The target is a bacterial protein of the DinB family. Its site is largely helical, joining a stretch near the N-terminus to one near the C-terminus, and presents a mixture of hydrophobic, polar and charged side chains. All structures and binding outcomes described here are computational predictions, not measurements.

Target sequence: MTINGYIKIKALANFWIFEVKPPLTQALELVPDDKLDWSPKPEMIKLGHIFYHIAECSAWWIGTLIDKETPPPDVPSNGLTKRMLSEMMEKHWQTLERFFSRCPEILENTYEYTDQGKIHKYDGQWIMFHIFEHDIHHRSQINQYLRILGITPPQI

Starting minibinder, 68 residues: MEDDYFFDDDYYDQFLSPESLEKYQKLRKILQEFFELAEENDDLSEEDVEEGLKKWSKIRSAFFSLLF

Predicted starting complex, target first:
């Protein structure tokens, strides 16, 4: 990685922590407990599951694929609570902070996943951009759900 | 690489139509192109990139309705 490329990655990490994290944290605080299992239509993901899905993304890509931890479990059959989701989101942010502490080497390494005999290869930079876009995508989805509920979403 | 990215979203988002998934792929490509251009430009500071990301994030969020 060039010095110029490192500066751009540092800017992305700073933006993620200081501009993406606070609105997601506040959004979870705004969700009423009885709306965690709610969605605008029956076929759409439930609001609480979106937060779970955000945390699951870093847990799988960084925790499982890179760090070889046990894959994240499915959503519990008893449902989700705001406490559980808050703990999962905090782990999500800690996972990202540890990921950036391993730059630049982690960005340049490649990781493999074999599924049904097909080999998939990813470098750490691709994984970083995937999770970054994923966070922003689902932050937008969460904010739209909040608007449908008549709740003013966090400012971004 | 892009198929794996959308496969992850498809797994959890059975609710997006094929048209919406295509729009999502296009929006993701814009972010990656932004970073490629930023990496090629030696005149950009950390602060310039952070300000660009802030603007991009707001525009990207405003376009979320294109996925519905």

The binder lays its second and third helices across the site, from target Asn4 and Lys8 at one end to Met44 and Gln144 at the other. Each candidate is made from the best design so far, called the template, and compared with it. Substitutions are always in the binder.

The first candidate combines Ala38Val, where helix 2 meets target Lys8, with Leu53His, where helix 3 rests against target Leu12, Phe15 and Phe132. Computed binding goes down, and no reliable pose emerges. A polar histidine probably suits this hydrophobic patch poorly, although the valine may share responsibility.

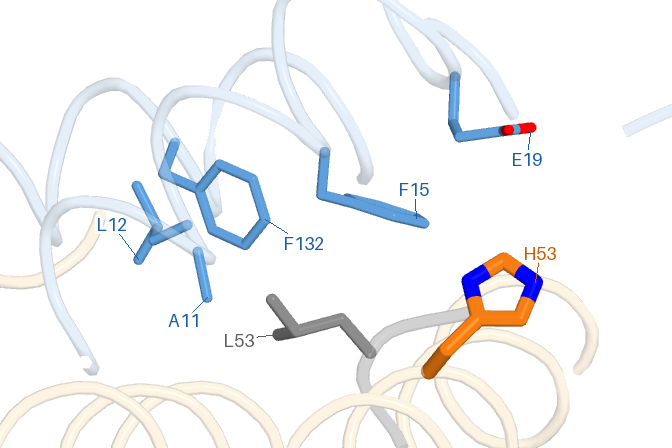
Leu53His overlaid on the earlier pose, with the old side chain gray, the new one orange and target residues, including Leu12, Phe15 and Phe132, blue. These views use one predicted model apiece and draw its polar contacts as dashes; only those that persist from model to model count as bonds in the text.

Glu46Asp shortens a helix 3 side chain that lies against target Lys10 and Ala11. The result is a poorer predicted binder whose placement is uncertain. Because the charge is kept, the reach of glutamate may be what matters.

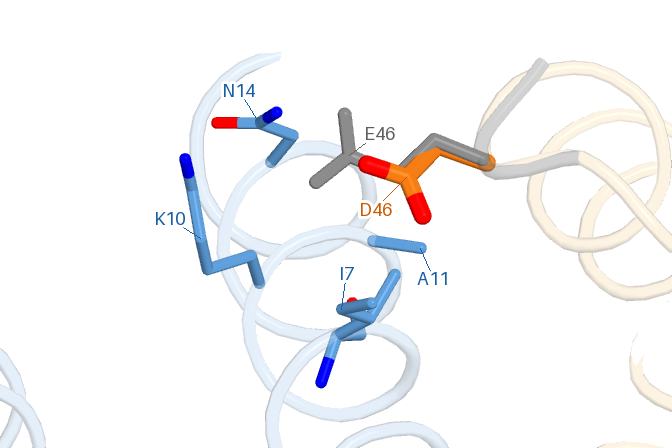
Glu46Asp beside target Ile7, Lys10, Ala11 and Asn14.

Ser61Thr adds a methyl group to a helix 3 residue hydrogen-bonded to target Arg139 and Ser140. The modelled interaction gets weaker, and the binder cannot be placed with confidence. The hydroxyl survives, so branching may crowd the site or strain the helix.

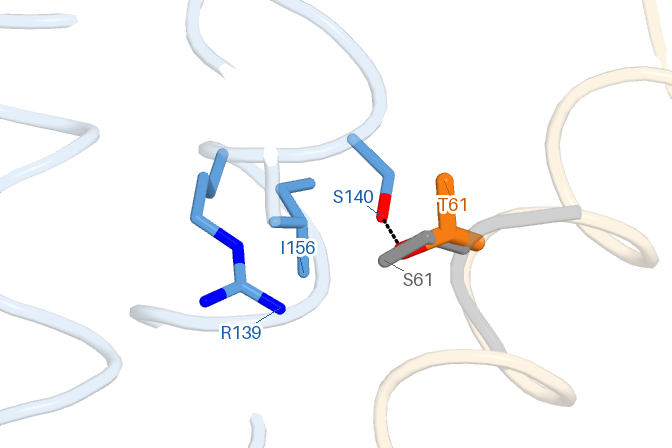
Ser61Thr with target Arg139, Ser140 and Ile156.

Asp10Tyr changes a helix 1 residue that has no consistent contact with the target. Computed binding goes up, and this candidate becomes the template. The tyrosine lies against target His137, while binder Asp3 gains contact with target Trp126. An aromatic ring plausibly offers packing surface that the short carboxylate lacks.

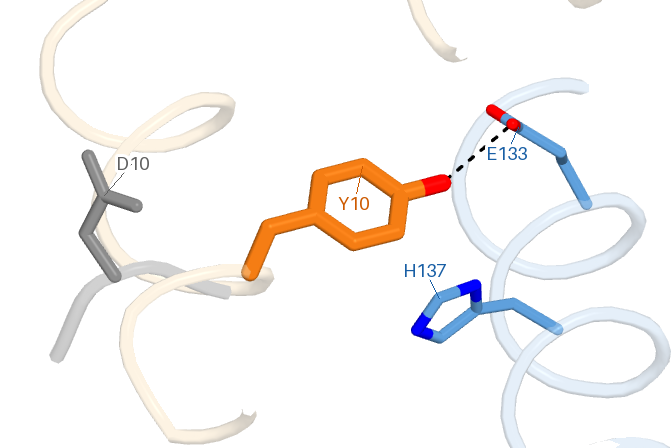
Asp10Tyr near target Glu133 and His137.

Glu50Lys reverses the charge of a helix 3 residue touching target Ala11. This candidate is a poorer predicted binder, with no dependable pose. Repulsion from the target's nearby lysines is possible, but the alanine contact alone explains little.

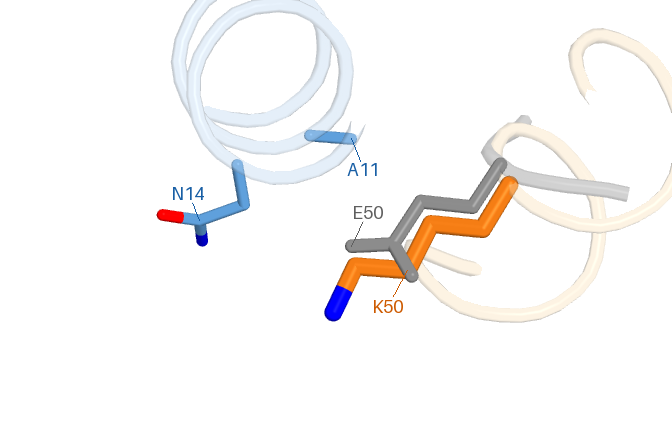
Glu50Lys beside target Ala11 and Asn14.

Trp56Phe shrinks a helix 3 ring that covers target Glu133 and Ile136. Computed binding falls. The phenylalanine only grazes Ile136, and binder Arg28 loses its salt bridge to Glu133, suggesting that the larger indole both fills space and supports its neighbours.

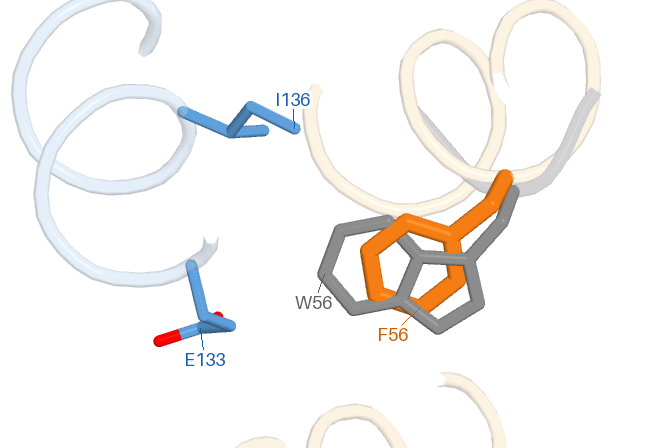
Trp56Phe with target Glu133 and Ile136.

Ser65Ala removes a hydroxyl late in helix 3, where the serine just brushes target Gln144. The modelled interaction weakens, leaving the pose unresolved. So faint a contact does not readily account for the loss.

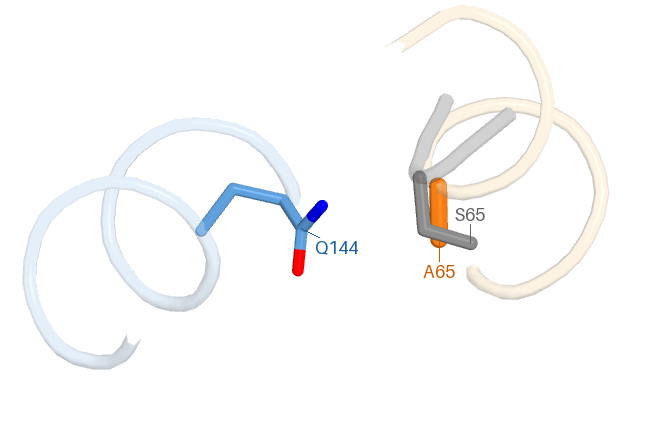
Ser65Ala next to target Gln144.

Leu53Tyr places an aromatic residue where leucine nestles among target Leu12, Phe15 and Phe132. Computed binding drops sharply, and no trustworthy pose is found. Like the earlier histidine, tyrosine is more rigid and polar than leucine, and probably fits this patch badly.

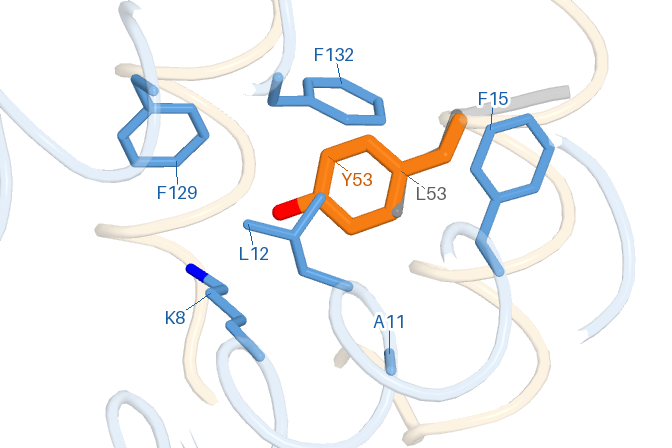
Leu53Tyr among target residues including Leu12, Phe15, Phe129 and Phe132.

Phe64His alters a helix 3 ring in contact with target His137, Ser140, Gln141 and Gln144. The candidate is a poorer predicted binder and lacks a well-defined pose. These neighbours are polar, but making the ring polar is apparently not enough to suit them.

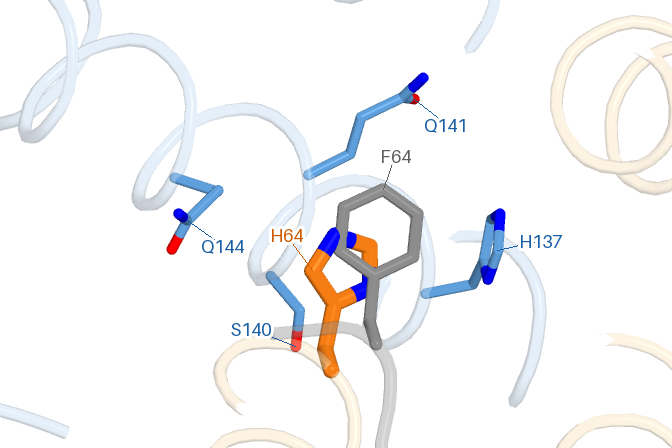
Phe64His with target His137, Ser140, Gln141 and Gln144.

Tyr5Phe takes the hydroxyl from a residue in the N-terminal loop that leans on target Trp61 and His130. Computed binding goes down. The phenylalanine holds no steady contact, and binder Asp3 leaves target Trp126, so the hydroxyl may help position the loop.

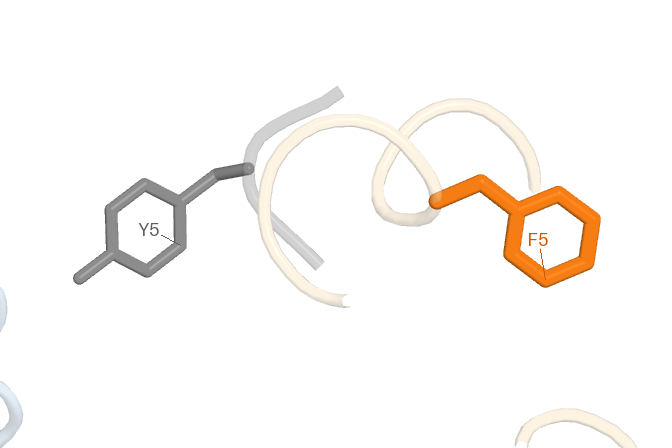
Tyr5Phe with the old binder overlaid on the new pose and no target residue close enough to draw.

Phe68Leu changes the binder's terminal residue, which sits against target Met44, Gln144 and Ile148. The modelled interaction gets weaker. Leucine retains only Gln144, and binder Trp56 also loses its packing. The broader ring seems necessary to span this patch.

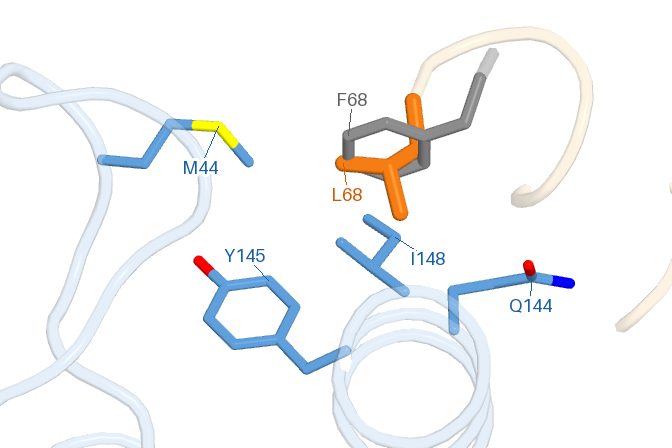
Phe68Leu with target Met44, Gln144, Tyr145 and Ile148.

Arg28Tyr and Arg60Met together replace the arginines of helices 2 and 3 that form salt bridges with target Glu133 and hydrogen-bond to target His130 and His137, respectively. Computed binding declines. The tyrosine still touches Glu133, but the methionine only skims the surface. A new hydrogen bond from binder Tyr24 to Glu133 apparently cannot make up for the lost charge pairing, though the two substitutions cannot be judged separately.

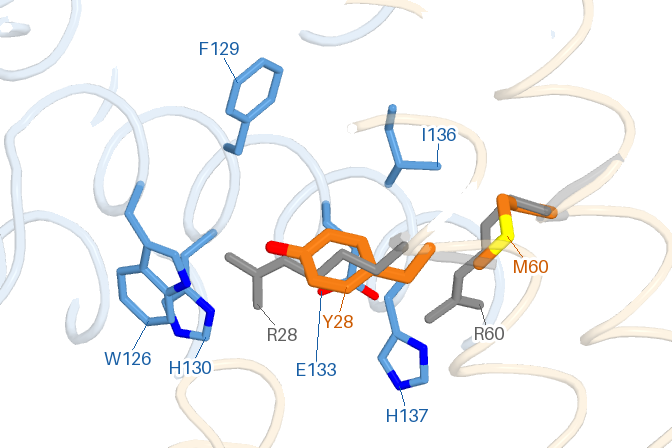
Arg28Tyr and Arg60Met around target His130, Glu133, Ile136 and His137.

Phe15Pro changes a loop residue lying on target Lys41 and Met44, while Phe64Thr replaces the ring beside target His137, Ser140, Gln141 and Gln144. The pair gives a far better predicted binder and is carried into the template. The proline makes no lasting contact, whereas the threonine hydrogen-bonds to His137 and stays against Ser140 and Gln141. Binder Asp13 now reaches target Ile45, and binder Ser65 bonds to Ser140. A small hydroxyl-bearing residue may seat the helix better than either ring, and proline may reshape the loop, but neither can be credited alone.

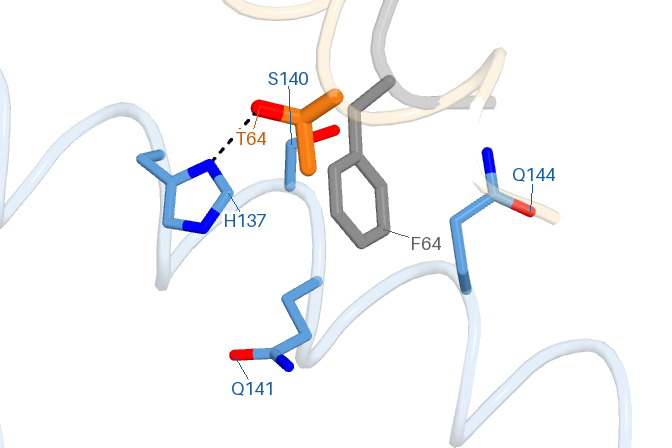
Phe64Thr with target His137, Ser140, Gln141 and Gln144.

Ser65Lys replaces a serine that now hydrogen-bonds to target Ser140 and Gln144. The modelled interaction becomes much weaker. Lysine touches Gln144 but makes neither bond, and its charge may be unwelcome near target Arg147.

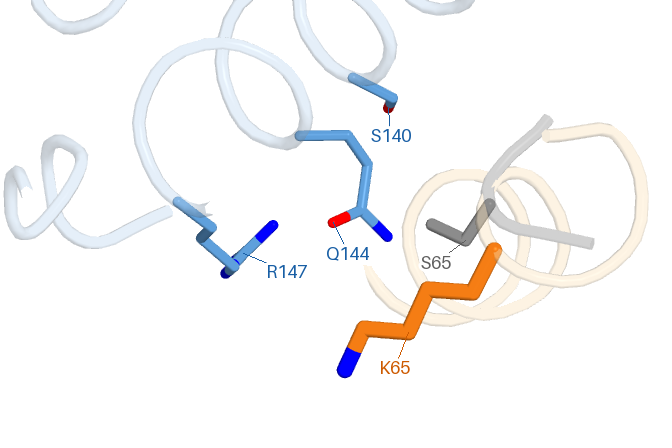
Ser65Lys near target Ser140, Gln144 and Arg147.

Leu31His changes a helix 2 residue packed against target Phe129 and Phe132. Computed binding goes down steeply. The histidine finds no stable partner, and binder Gln32 also loses Phe129. These aromatic rings probably need a nonpolar side chain to cover them.

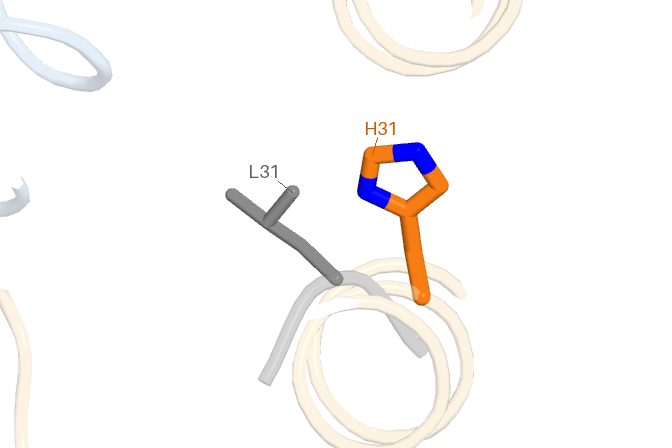
Leu31His with the old binder overlaid on the new pose and no target residue within drawing distance.

Asp3Ile substitutes a loop residue that makes only glancing contact with target Trp126. The modelled interaction gets stronger, and the substitution joins the template. Isoleucine settles against the tryptophan, plausibly because a hydrocarbon suits the indole better than a carboxylate does. Binder Met1 gains target Lys121 and binder Phe35 gains target Gln125 and Met128, although some packing on target Lys8 is lost.

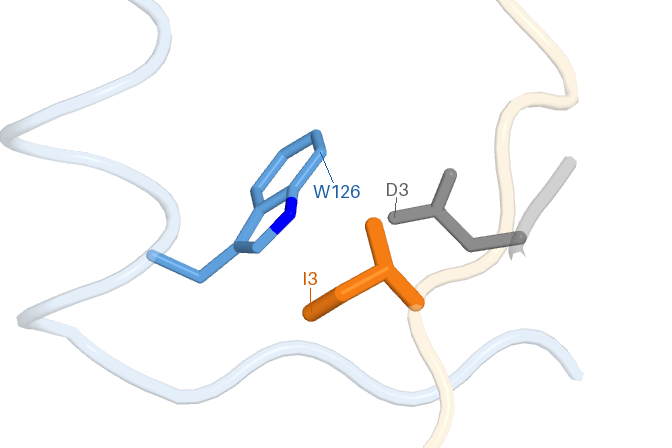
Asp3Ile beside target Trp126, with the old binder overlaid on the new pose.

Leu31Asn is paired with Phe68Leu. The original leucine covers target Phe129 and Phe132, and the phenylalanine now spans target Met44, Gln141, Gln144, Tyr145 and Ile148. This is a far poorer predicted binder, and its pose shifts. Asparagine bonds to target Glu133 instead of covering the rings, while the new leucine keeps only Met44 and Gln144. Lost hydrophobic packing at both positions probably contributes.

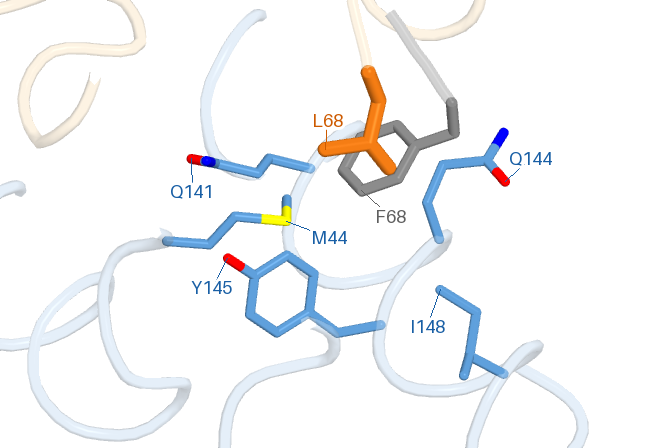
Phe68Leu among target Met44, Gln141, Gln144, Tyr145 and Ile148.

Ser65Ala is tried on the current template, where the serine bonds to target Ser140 and Gln144. Computed binding goes down. Alanine stays against Gln144 but cannot form the side-chain hydrogen bonds, which supports a role for the hydroxyl beyond small size.

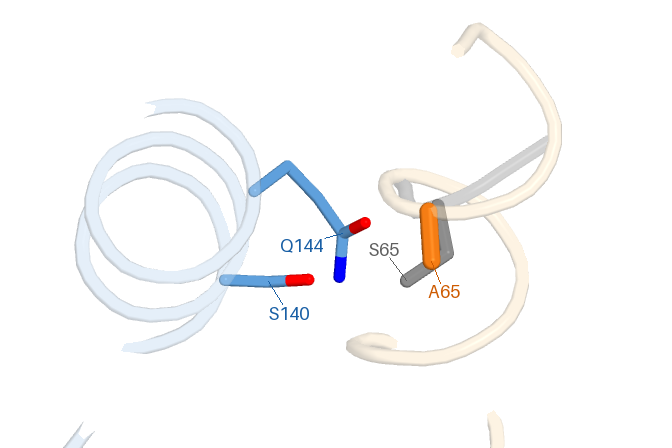
Ser65Ala with target Ser140 and Gln144.

Glu50Lys and Arg60Thr replace a glutamate touching target Ala11 and an arginine that pairs with target Glu133, bonds to His137 and lies along Ile136. The modelled interaction weakens greatly. Lysine scarcely reaches target Phe15, and threonine keeps only Ile136. Losing the salt bridge is a likely cause, but Glu50Lys is unfavourable alone on an earlier template, so both may matter.

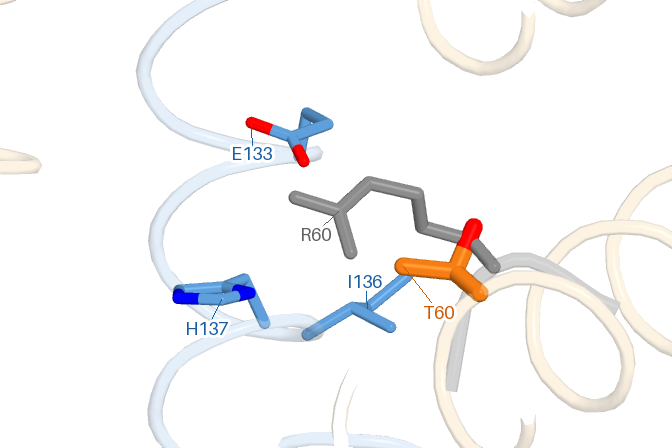
Arg60Thr with target Glu133, Ile136 and His137.

The best design overall carries Asp3Ile, Asp10Tyr, Phe15Pro and Phe64Thr. It is a far better predicted binder than the starting design, and its interface is modelled with confidence.

Final sequence: MEIDYFFDDYYYDQPLSPESLEKYQKLRKILQEFFELAEENDDLSEEDVEEGLKKWSKIRSAFTSLLF

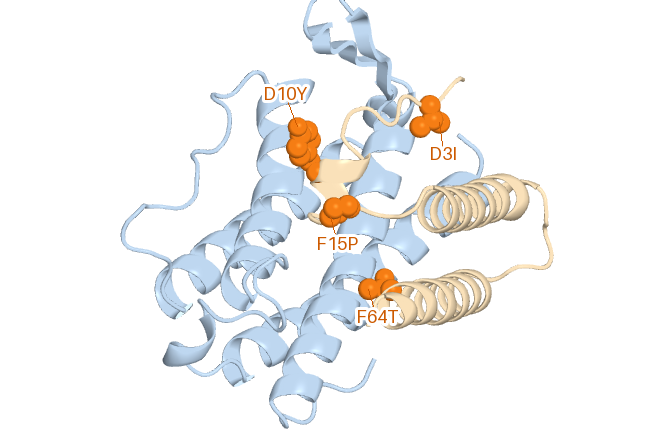
The whole final complex, with the target pale blue, the binder pale orange and side chains that differ from the start as orange spheres.

The predictions favour a binder that covers the target's hydrophobic patches with closely fitting nonpolar side chains. Binder Leu31 lies on target Phe129 and Phe132, Leu53 on target Leu12 and Phe15, and Ile3 on target Trp126. Large rings are preferred at binder Trp56, over target Ile136, and at Phe68, between target Met44 and Ile148. Binder Phe35 also packs broadly, though it is never varied. Tyrosine is favoured at binder positions 5 and 10, but their early contacts do not persist: in the final model, Tyr10 makes a backbone hydrogen bond to target His53, and binder Tyr12 lies on target His137.

Across the polar part of the site, the predictions favour binder Arg28 and Arg60 paired with target Glu133, and small hydroxyl-bearing residues, binder Ser61, Thr64 and Ser65, along target His137, Ser140 and Gln144. The threonine is supported only in combination with binder Pro15. Glutamate is preferred at binder positions 46 and 50, facing the target's N-terminal helix. The changes to avoid, as modelled, are polar residues on the hydrophobic patches, smaller side chains at 56 and 68, removal of the arginines, shortening at 46, charge reversal at 50, branching at 61 and loss of the hydroxyl at 65.